Q: A phenylalanine sits in a hydrophobic patch on segregation and condensation protein B from Gemella, where a 72-residue minibinder is modelled to bind.

The target is: MLLDEIKKIIEALLFMKGEEGLNIEYFSTFMEVEPHEAENMLNIFCEEYNNANNSLIIKKFGTTYKMLLRDEMAEVIKKAVISKNLVKLSKASLETLAIIAYNQPITKVQIDKIRGVSSDSILHSLVSKELIVSNKTLDTIGKPKLYETTDIFLDVFGLESLEQLPKSEIVTSEEINKFLQN

The starting binder is: SRAALEREYDAVERENQAILRTIADLRRQLAAAPPGDDDERARLRRELSSALGENLGTVKQLAELRAEIQLS

The two are predicted to dock like this:
Amino acid sequence: MLLDEIKKIIEALLFMKGEEGLNIEYFSTFMEVEPHEAENMLNIFCEEYNNANNSLIIKKFGTTYKMLLRDEMAEVIKKAVISKNLVKLSKASLETLAIIAYNQPITKVQIDKIRGVSSDSILHSLVSKELIVSNKTLDTIGKPKLYETTDIFLDVFGLESLEQLPKSEIVTSEEINKFLQN
Amino acid sequence: SRAALEREYDAVERENQAILRTIADLRRQLAAAPPGDDDERARLRRELSSALGENLGTVKQLAELRAEIQLS
């Protein structure tokens, strides 16, 4: 139904767009066709692509099409990624992760007091790797972010739960409160 | 080879056990340290956090080796 060159263009755009996806209006403008025709071209491509036995699938979300892993391949690839050394962590990053894992939820100021040095760049890097999150804040002046480990942290370290880590409290609750006074 | 991977796993496991003993000793020292000795307690906390970081490093290595052994 579609010309081979048009199929190649759609595939390339879906690849290049990644998480953003390929929007109908964007594709309409790119191909210089009406939005209805652009949507029809994308639907034909998706049907043909998804019927092939590929590791990838194209799904429509509203007016946007995204190239994704099929569910069965996601599980296989997740296991392979965990078995690879894809997340390279410095000694300082591992130290910071340990502080968070054993004292979570914890603020940057508290982490820095334990470490004796600033953790700014390390925390940014760990968040970008999705090993920690800062979705909560402490209910004090300034509303500082509270850091916690994620399920990705458990997967990377081959843990089923935090209880598998050695039982060690780096700082007691009383000691943490003392740090906050300063 | 699988046998080489298993030997490496055992070596890392032994390293992990040594780190766990260091962690236990540092915890005992921190618990025994006088509350008024802030410099000593701060030193012990830094050593403990470093040892826990090393433990996480070996935990990651063990997970990676287990996965490779299963695939071999």
């Amino acid at each position: 139904m579609l010309l081979d060159e048009i199929k190649k263009i759609i595939e390339a755009l879906l690849f290049m767009k990644g998480e953003e996806g390929l929007n109908i209006e964007y594709f309409s403008t790119f191909m210089e066709v009406e939005p209805h025709e652009a949507e029809n071209m994308l639907n034909i491509f998706c049907e043909e692509y998804n019927n092939a036995n590929n590791s990838l699938i194209i799904k429509k979300f509203g007016t946007t099409y995204k190239m994704l892993l099929r569910d069965e391949m996601a599980e296989v690839i997740k296991k392979a990624v965990i078995s690879k050394n894809l997340v390279k962590l410095s000694k300082a990053s591992l130290e910071t992760l340990a502080i968070i894992a054993y004292n979570q939820p914890i603020t940057k100021v508290q982490i820095d007091k334990i470490r004796g040095v600033s953790s700014d760049s390390i925390l940014h890097s760990l968040v970008s790797k999705e090993l920690i999150v800062s979705n909560k804040t402490l209910d004090t002046i300034g509303k500082p972010k509270l850091y916690e480990t994620t399920d990705i942290f458990l997967d990377v370290f081959g843990l089923e739960s935090l209880e598998q880590l050695p039982k060690s409290e780096i700082v007691t609750s009383e000691e943490i409160n003392k740090f906050l006074q300063n | 080879s699988r046998a080489a991977l298993e030997r490496e796993y055992d070596a890392v496991e032994r390293e992990n056990q040594a780190i766990l003993r260091t962690i236990a000793d540092l915890r005992r020292q921190l618990a025994a340290a006088p509350p008024g000795d802030d410099d000593e307690r701060a030193r012990l906390r830094r050593e403990l956090s470093s040892a826990l970081g090393e433990n996480l490093g070996t935990v990651k290595q063990l997970a990676e080796l287990r996965a490779e052994i299963q695939l071999s």

How do they meet?

A: That residue, target Phe157, touches Leu56, Val59 and Lys60 on the binder's second helix, which supplies most of the interface. The first helix contributes Leu20 and Arg27. All structures and binding outcomes here are computed, not measured.

Q: Is Arg45Tyr with Leu52Tyr, both on the second helix, predicted to bind better or worse than the start?

A: Worse; predicted binding drops. Position 45 trades target Val171 and a salt bridge with Glu175 for Ile114. Tyr52 keeps target Tyr102 and reaches Ala98 but leaves Ser168 and Ile170. The binder shifts, perhaps to accommodate the rings, and its Arg41 also loses a bridge to Glu175.

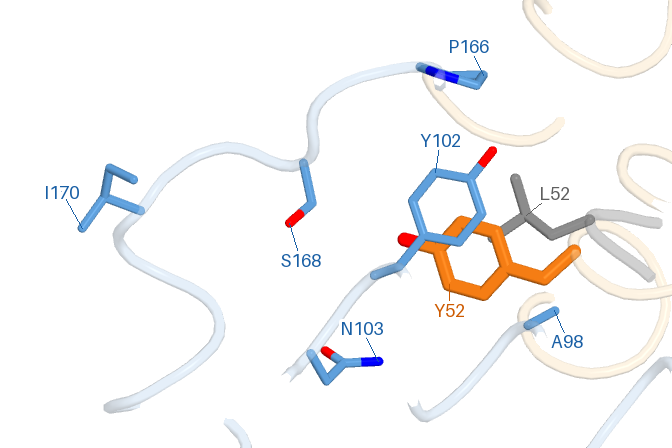
Leu52Tyr, with the old side chain gray, the new one orange, and target residues including Ala98, Tyr102 and Ile170 blue. The close-ups each come from a single predicted structure, whose polar contacts are dashed; some don't hold up in repeat predictions, and the text doesn't count them.

Q: Does combining Arg45Val, Arg46His, Glu54His and Ala67Leu gain or lose predicted affinity?

A: It loses predicted affinity. Val45 touches target Phe179 but cannot bridge to Glu175. His46 swaps target Arg115 for a hydrogen bond to the Ile114 backbone, His54 has no lasting partner, and Leu67 reaches target Lys79. The lost salt bridge may outweigh these additions.

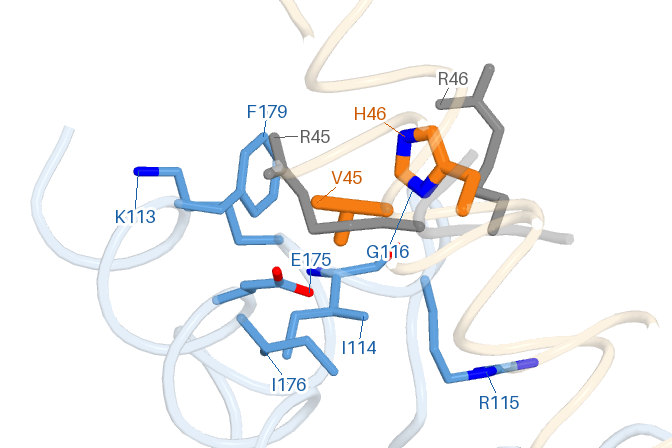
Arg45Val and Arg46His with target Ile114, Arg115, Glu175 and Phe179.

Q: Does Ala67Ile alone weaken or strengthen modelled binding?

A: Neither; it holds about steady in the model. Near the end of the second helix, neither side chain keeps a contact with the target. The start remains the best design so far.

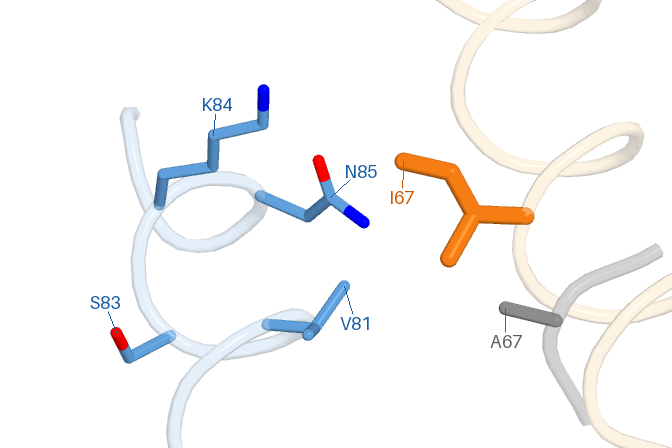
Ala67Ile with target Val81, Ser83, Lys84 and Asn85.

Q: Are Arg45Ser, Leu52Val, Val59Tyr and Lys60Asp together expected to make the binder less effective?

A: Yes, far less effective in the prediction. The original residues hold target Glu175, Tyr102 and Phe157, among others. The new design cannot be placed reliably, so its contacts offer no explanation.

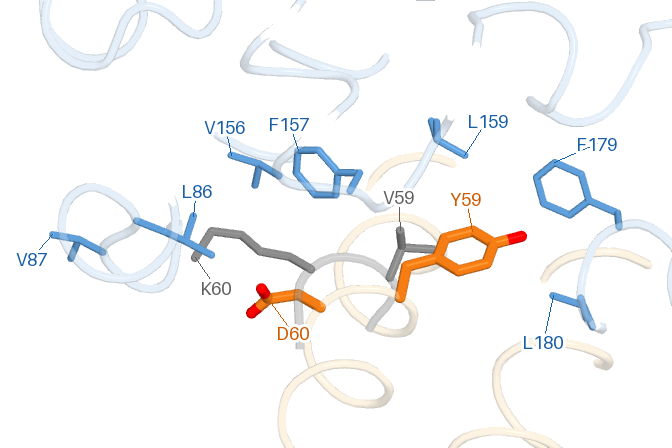
Lys60Asp and Val59Tyr with target Val87, Val156, Phe157 and Leu159.

Q: Suppose I order Arg45Phe with Lys60Tyr. Should I expect better or worse binding?

A: Worse; computed binding falls. Phe45 lies against target Ile176 and Phe179, and the salt bridges to Glu175 vanish. Tyr60 keeps target Val156 and Phe157 but lacks lysine's hydrogen bond to the Val87 backbone. Aromatic packing seems a poor exchange for those polar links, though either change could be responsible.

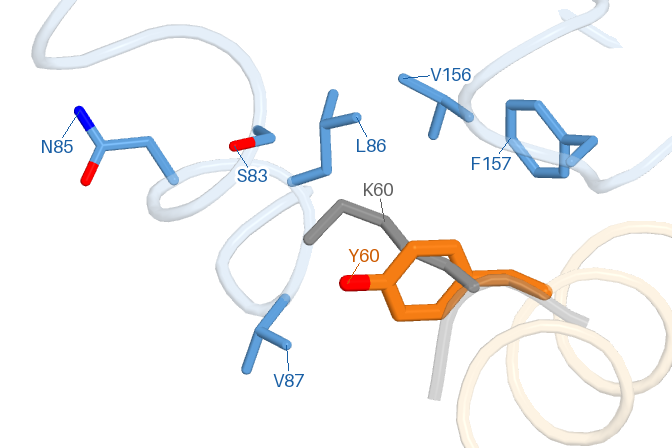
Lys60Tyr with target Leu86, Val87, Val156 and Phe157.

Q: Is predicted affinity gained or lost with Asp38Tyr, Leu48Gln, Leu52Asp and Ala67Phe?

A: Lost, by a large predicted margin. Tyr38 forfeits a salt bridge to target Lys178, Gln48 stays marginal, and Phe67 finds target Val76 and Ala80. Asp52 retains only target Tyr102. Putting a charge where leucine packs is plausibly costly, but this design does not isolate it.

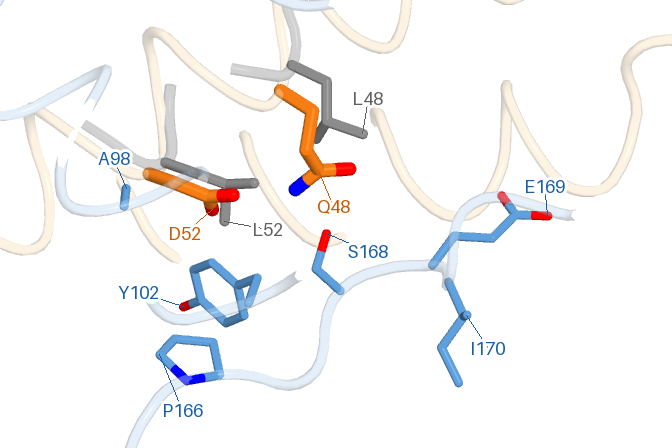
Leu52Asp and Leu48Gln with target Tyr102, Ser168 and Ile170.

Q: Does Leu52Asn by itself strengthen or weaken computed binding?

A: It weakens computed binding. Asn52 keeps target Tyr102 and hydrogen-bonds to Ser168, but loses Ile170. Binder Arg27, Arg41 and Asn55 also lose contacts. The new bond apparently cannot replace leucine's nonpolar fit between the target's helix and loop.

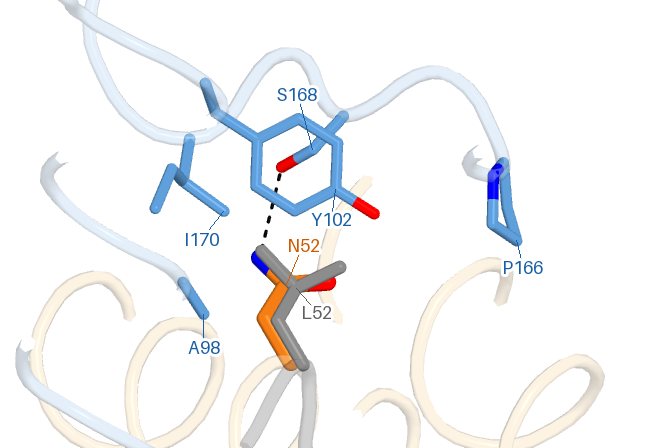
Leu52Asn with target Tyr102, Ser168 and Ile170.

Q: Does Val59Asn with Ala67Ile make the modelled binder less effective?

A: No, it is predicted to be more effective, and becomes the best design so far. Asn59 only grazes target Phe157 and Leu159, where valine packs. Ile67 now meets target Lys79 and Ala80, and binder Lys60 hydrogen-bonds to the target's Leu86 backbone. Since Ala67Ile alone is neutral, Asn59 seems to matter, by itself or by letting Ile67 engage.

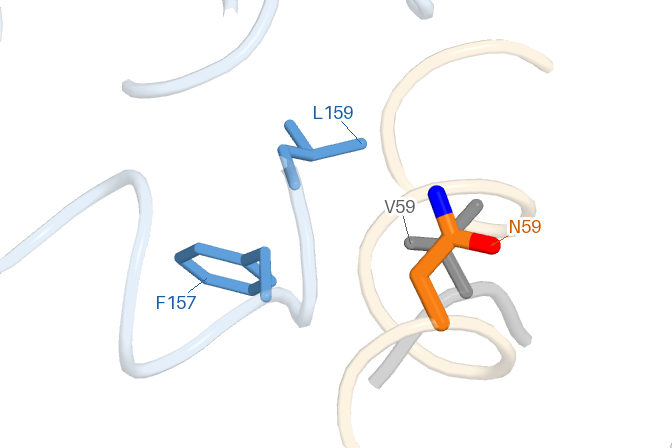
Val59Asn with target Phe157 and Leu159.

Q: With both carried forward, is Gly53Ala predicted to bind better or worse?

A: Worse; expected binding declines. Glycine, midway along the second helix, skims target Leu94, Glu95 and Ala98, while alanine rests against Leu94 and Glu95. Binder Ser49 loses target Ile99, suggesting that even a methyl group props the surfaces apart.

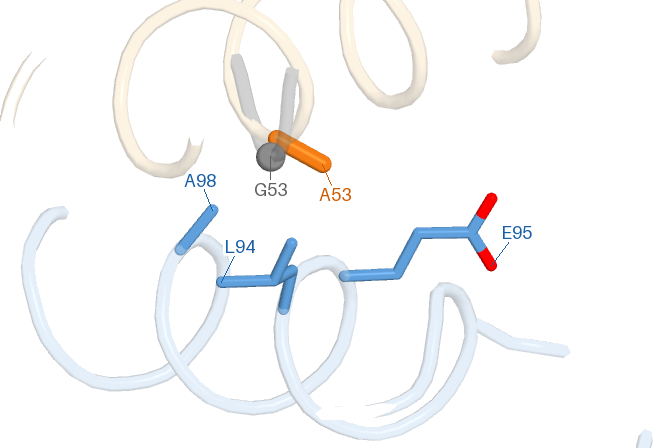
Gly53Ala with target Leu94, Glu95 and Ala98.

Q: Does Lys60Ile gain or lose modelled affinity?

A: It loses a great deal in the model. Lysine lies along target Leu86, Leu89, Val156 and Phe157 while donating a backbone hydrogen bond. Isoleucine lacks both the reach and the charged tip, which may be why, but there is no dependable structure to confirm it.

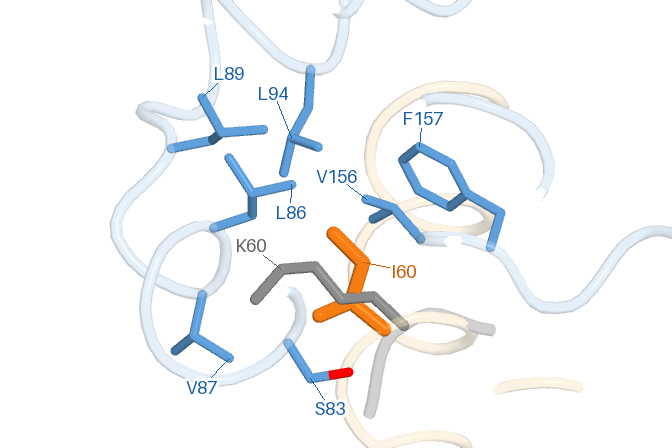
Lys60Ile with target Leu86, Leu89, Val156 and Phe157.

Q: Is Leu20Lys with Arg46Tyr expected to weaken or strengthen binding?

A: It sharply weakens predicted binding. Lys20 touches target Pro166, as leucine does, and Tyr46 gives up only faint contacts with target Glu95, Ile114 and Arg115. The binder's Arg45 slips off target Ile170, but the contacts hardly explain so large a drop.

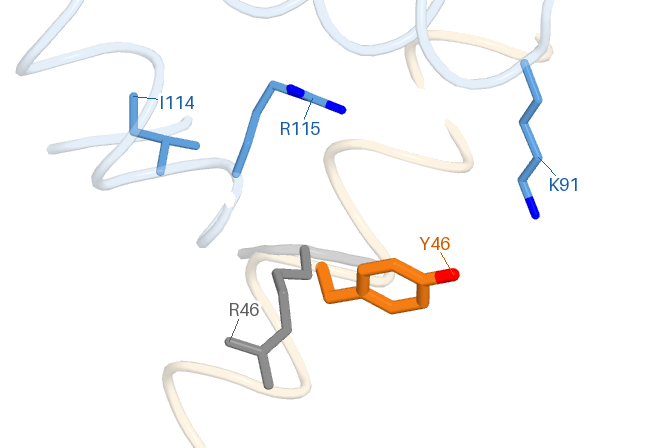
Arg46Tyr with target Lys91, Ile114 and Arg115.

Q: Do Ser49Tyr, Ser50Lys, Arg66Asn and Ile67Met leave the binder less effective in the prediction?

A: No, it is modelled as more effective, and all four enter the best design so far. Where serine touches only target Ile99, Tyr49 adds Ala98, Ile114 and a hydrogen bond to Asn103. Lys50 settles against the oppositely charged target Glu95, while Asn66 and Met67 have no persistent partners. Filling space at 49 may help, but no single change can take the credit.

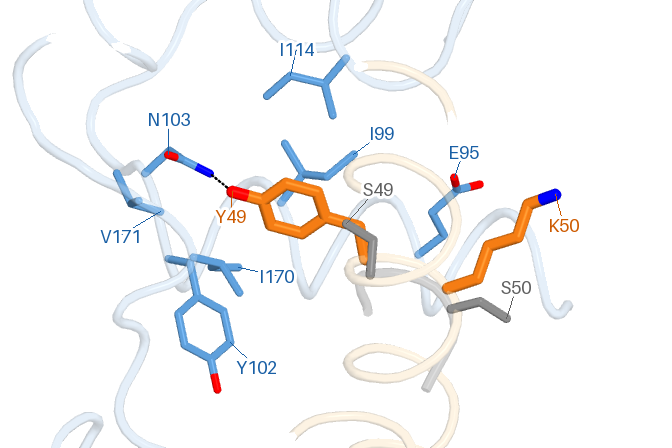
Ser49Tyr and Ser50Lys with target Glu95, Ile99, Asn103 and Ile114.

Q: Against that design, is predicted binding better or worse with Arg27Ala and Arg45Lys?

A: Neither; the prediction is about the same, and they are not kept. Ala27 loses a hydrogen bond to the target's Lys167 backbone but touches Ile170 and Val171. Lys45 stays on target Phe179, bonds to its backbone and adds Ile114, while binder Arg41 loses its salt bridge. Gains and losses may cancel.

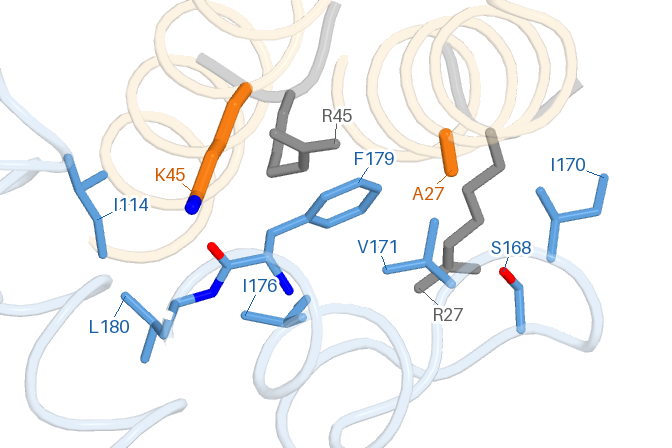
Arg45Lys and Arg27Ala with target Ile114, Ile170, Val171 and Phe179.

Q: Does Leu20Phe with Leu52Ile bring a gain or a loss in computed affinity?

A: A large computed loss. Phe20 leaves target Pro166, and binder Arg27 and Leu30 lose their links to target Lys167 and Ile170, respectively. Ile52 adds target Ala98 and Ile170 to Tyr102. The first helix may be lifting off the loop, though isoleucine's branched shape could also contribute.

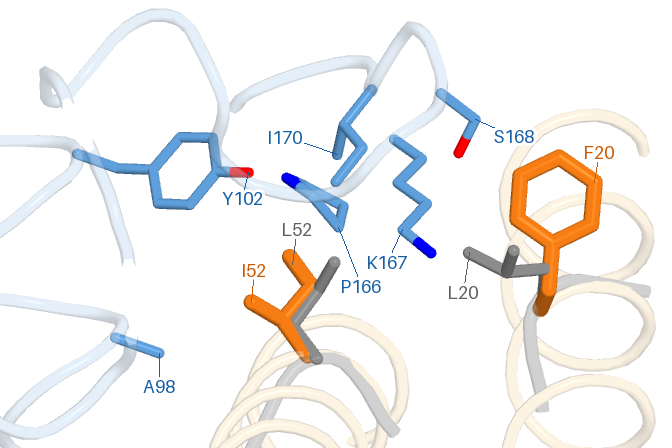
Leu52Ile and Leu20Phe with target Tyr102, Pro166, Lys167 and Ile170.

Q: Does Tyr49Ile weaken or strengthen binding in the model?

A: It strengthens modelled binding, giving the best design so far. Ile49 keeps target Ile99 and exchanges Ala98, Ile114 and the Asn103 hydrogen bond for Glu95 and Ile170. Binder Arg27 regains target Ser168, and binder Asn59 meets Phe157. A compact hydrophobic side chain appears to fit between helix and loop better than the ring.

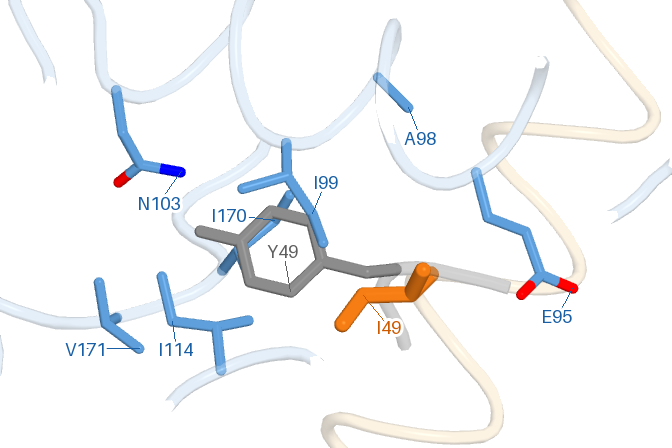
Tyr49Ile with target Glu95, Ile99, Asn103 and Ile170.

Q: Is Lys60Arg predicted to render that binder less effective?

A: No, about equally effective by prediction, so lysine stays. Arginine keeps target Phe157 and adds Val156. Both side chains are long and positive, which probably makes them interchangeable here.

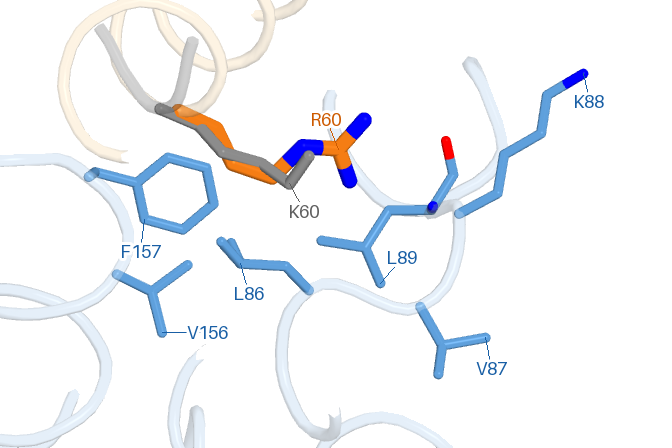
Lys60Arg with target Val156 and Phe157.

Q: Should I expect better or worse binding from Gly53Asn, Lys60Thr, Ala63Leu and Glu64Asn together?

A: Far worse; predicted binding drops steeply. The binder sits differently: position 60 moves from target Phe157 to Leu94 and Glu95. Positions 63 and 64, previously marginal, now put leucine on target Ala98, Phe153 and Phe157 and asparagine on Leu94, while Asn53 holds nothing. Crowding at 53 and shortening at 60 may both disfavor the old arrangement.

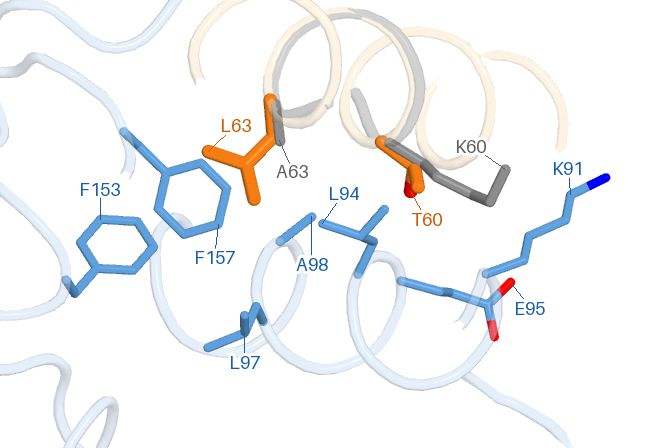
Lys60Thr and Ala63Leu, with the old binder laid onto the new pose, beside target Leu94, Glu95, Phe153 and Phe157.

Q: Which design is best overall?

A: The one carrying Ser49Ile, Ser50Lys, Val59Asn, Arg66Asn and Ala67Met relative to the start. It is predicted to bind far better, with a confidently modelled interface.

Its sequence is: SRAALEREYDAVERENQAILRTIADLRRQLAAAPPGDDDERARLRRELIKALGENLGTNKQLAELNMEIQLS

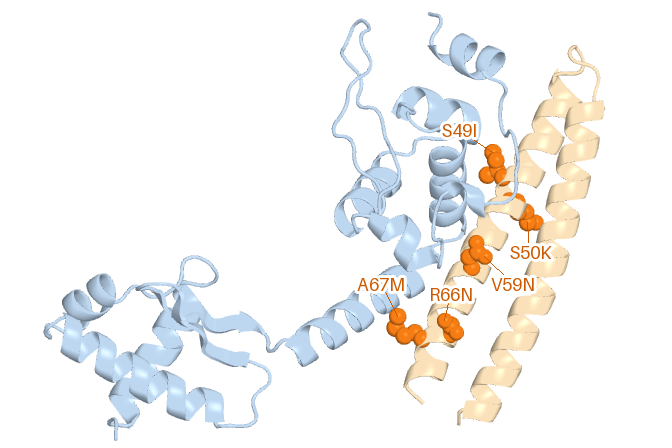
The whole final complex, with the target pale blue, the binder pale orange and side chains that differ from the start as orange spheres.

Q: What does this target want from a binder?

A: The predictions favor a hydrophobic stripe on the second helix: Ile49 against target Ile99 and Ile170, Leu52 against target Tyr102, and Leu56, never varied, against target Phe153 and Phe157. Beside it they favor glycine at 53, a long positive side chain at 60, and asparagine over valine at 59, at least alongside a larger residue at 67.

Less certainly, since these change only in combination, they favor Leu20 on target Pro166 and a positive residue at 45, where arginine can join binder Arg41 at target Glu175. They disfavor polar or aromatic replacements at 52, added bulk at 53, and uncharged or acidic residues at 60.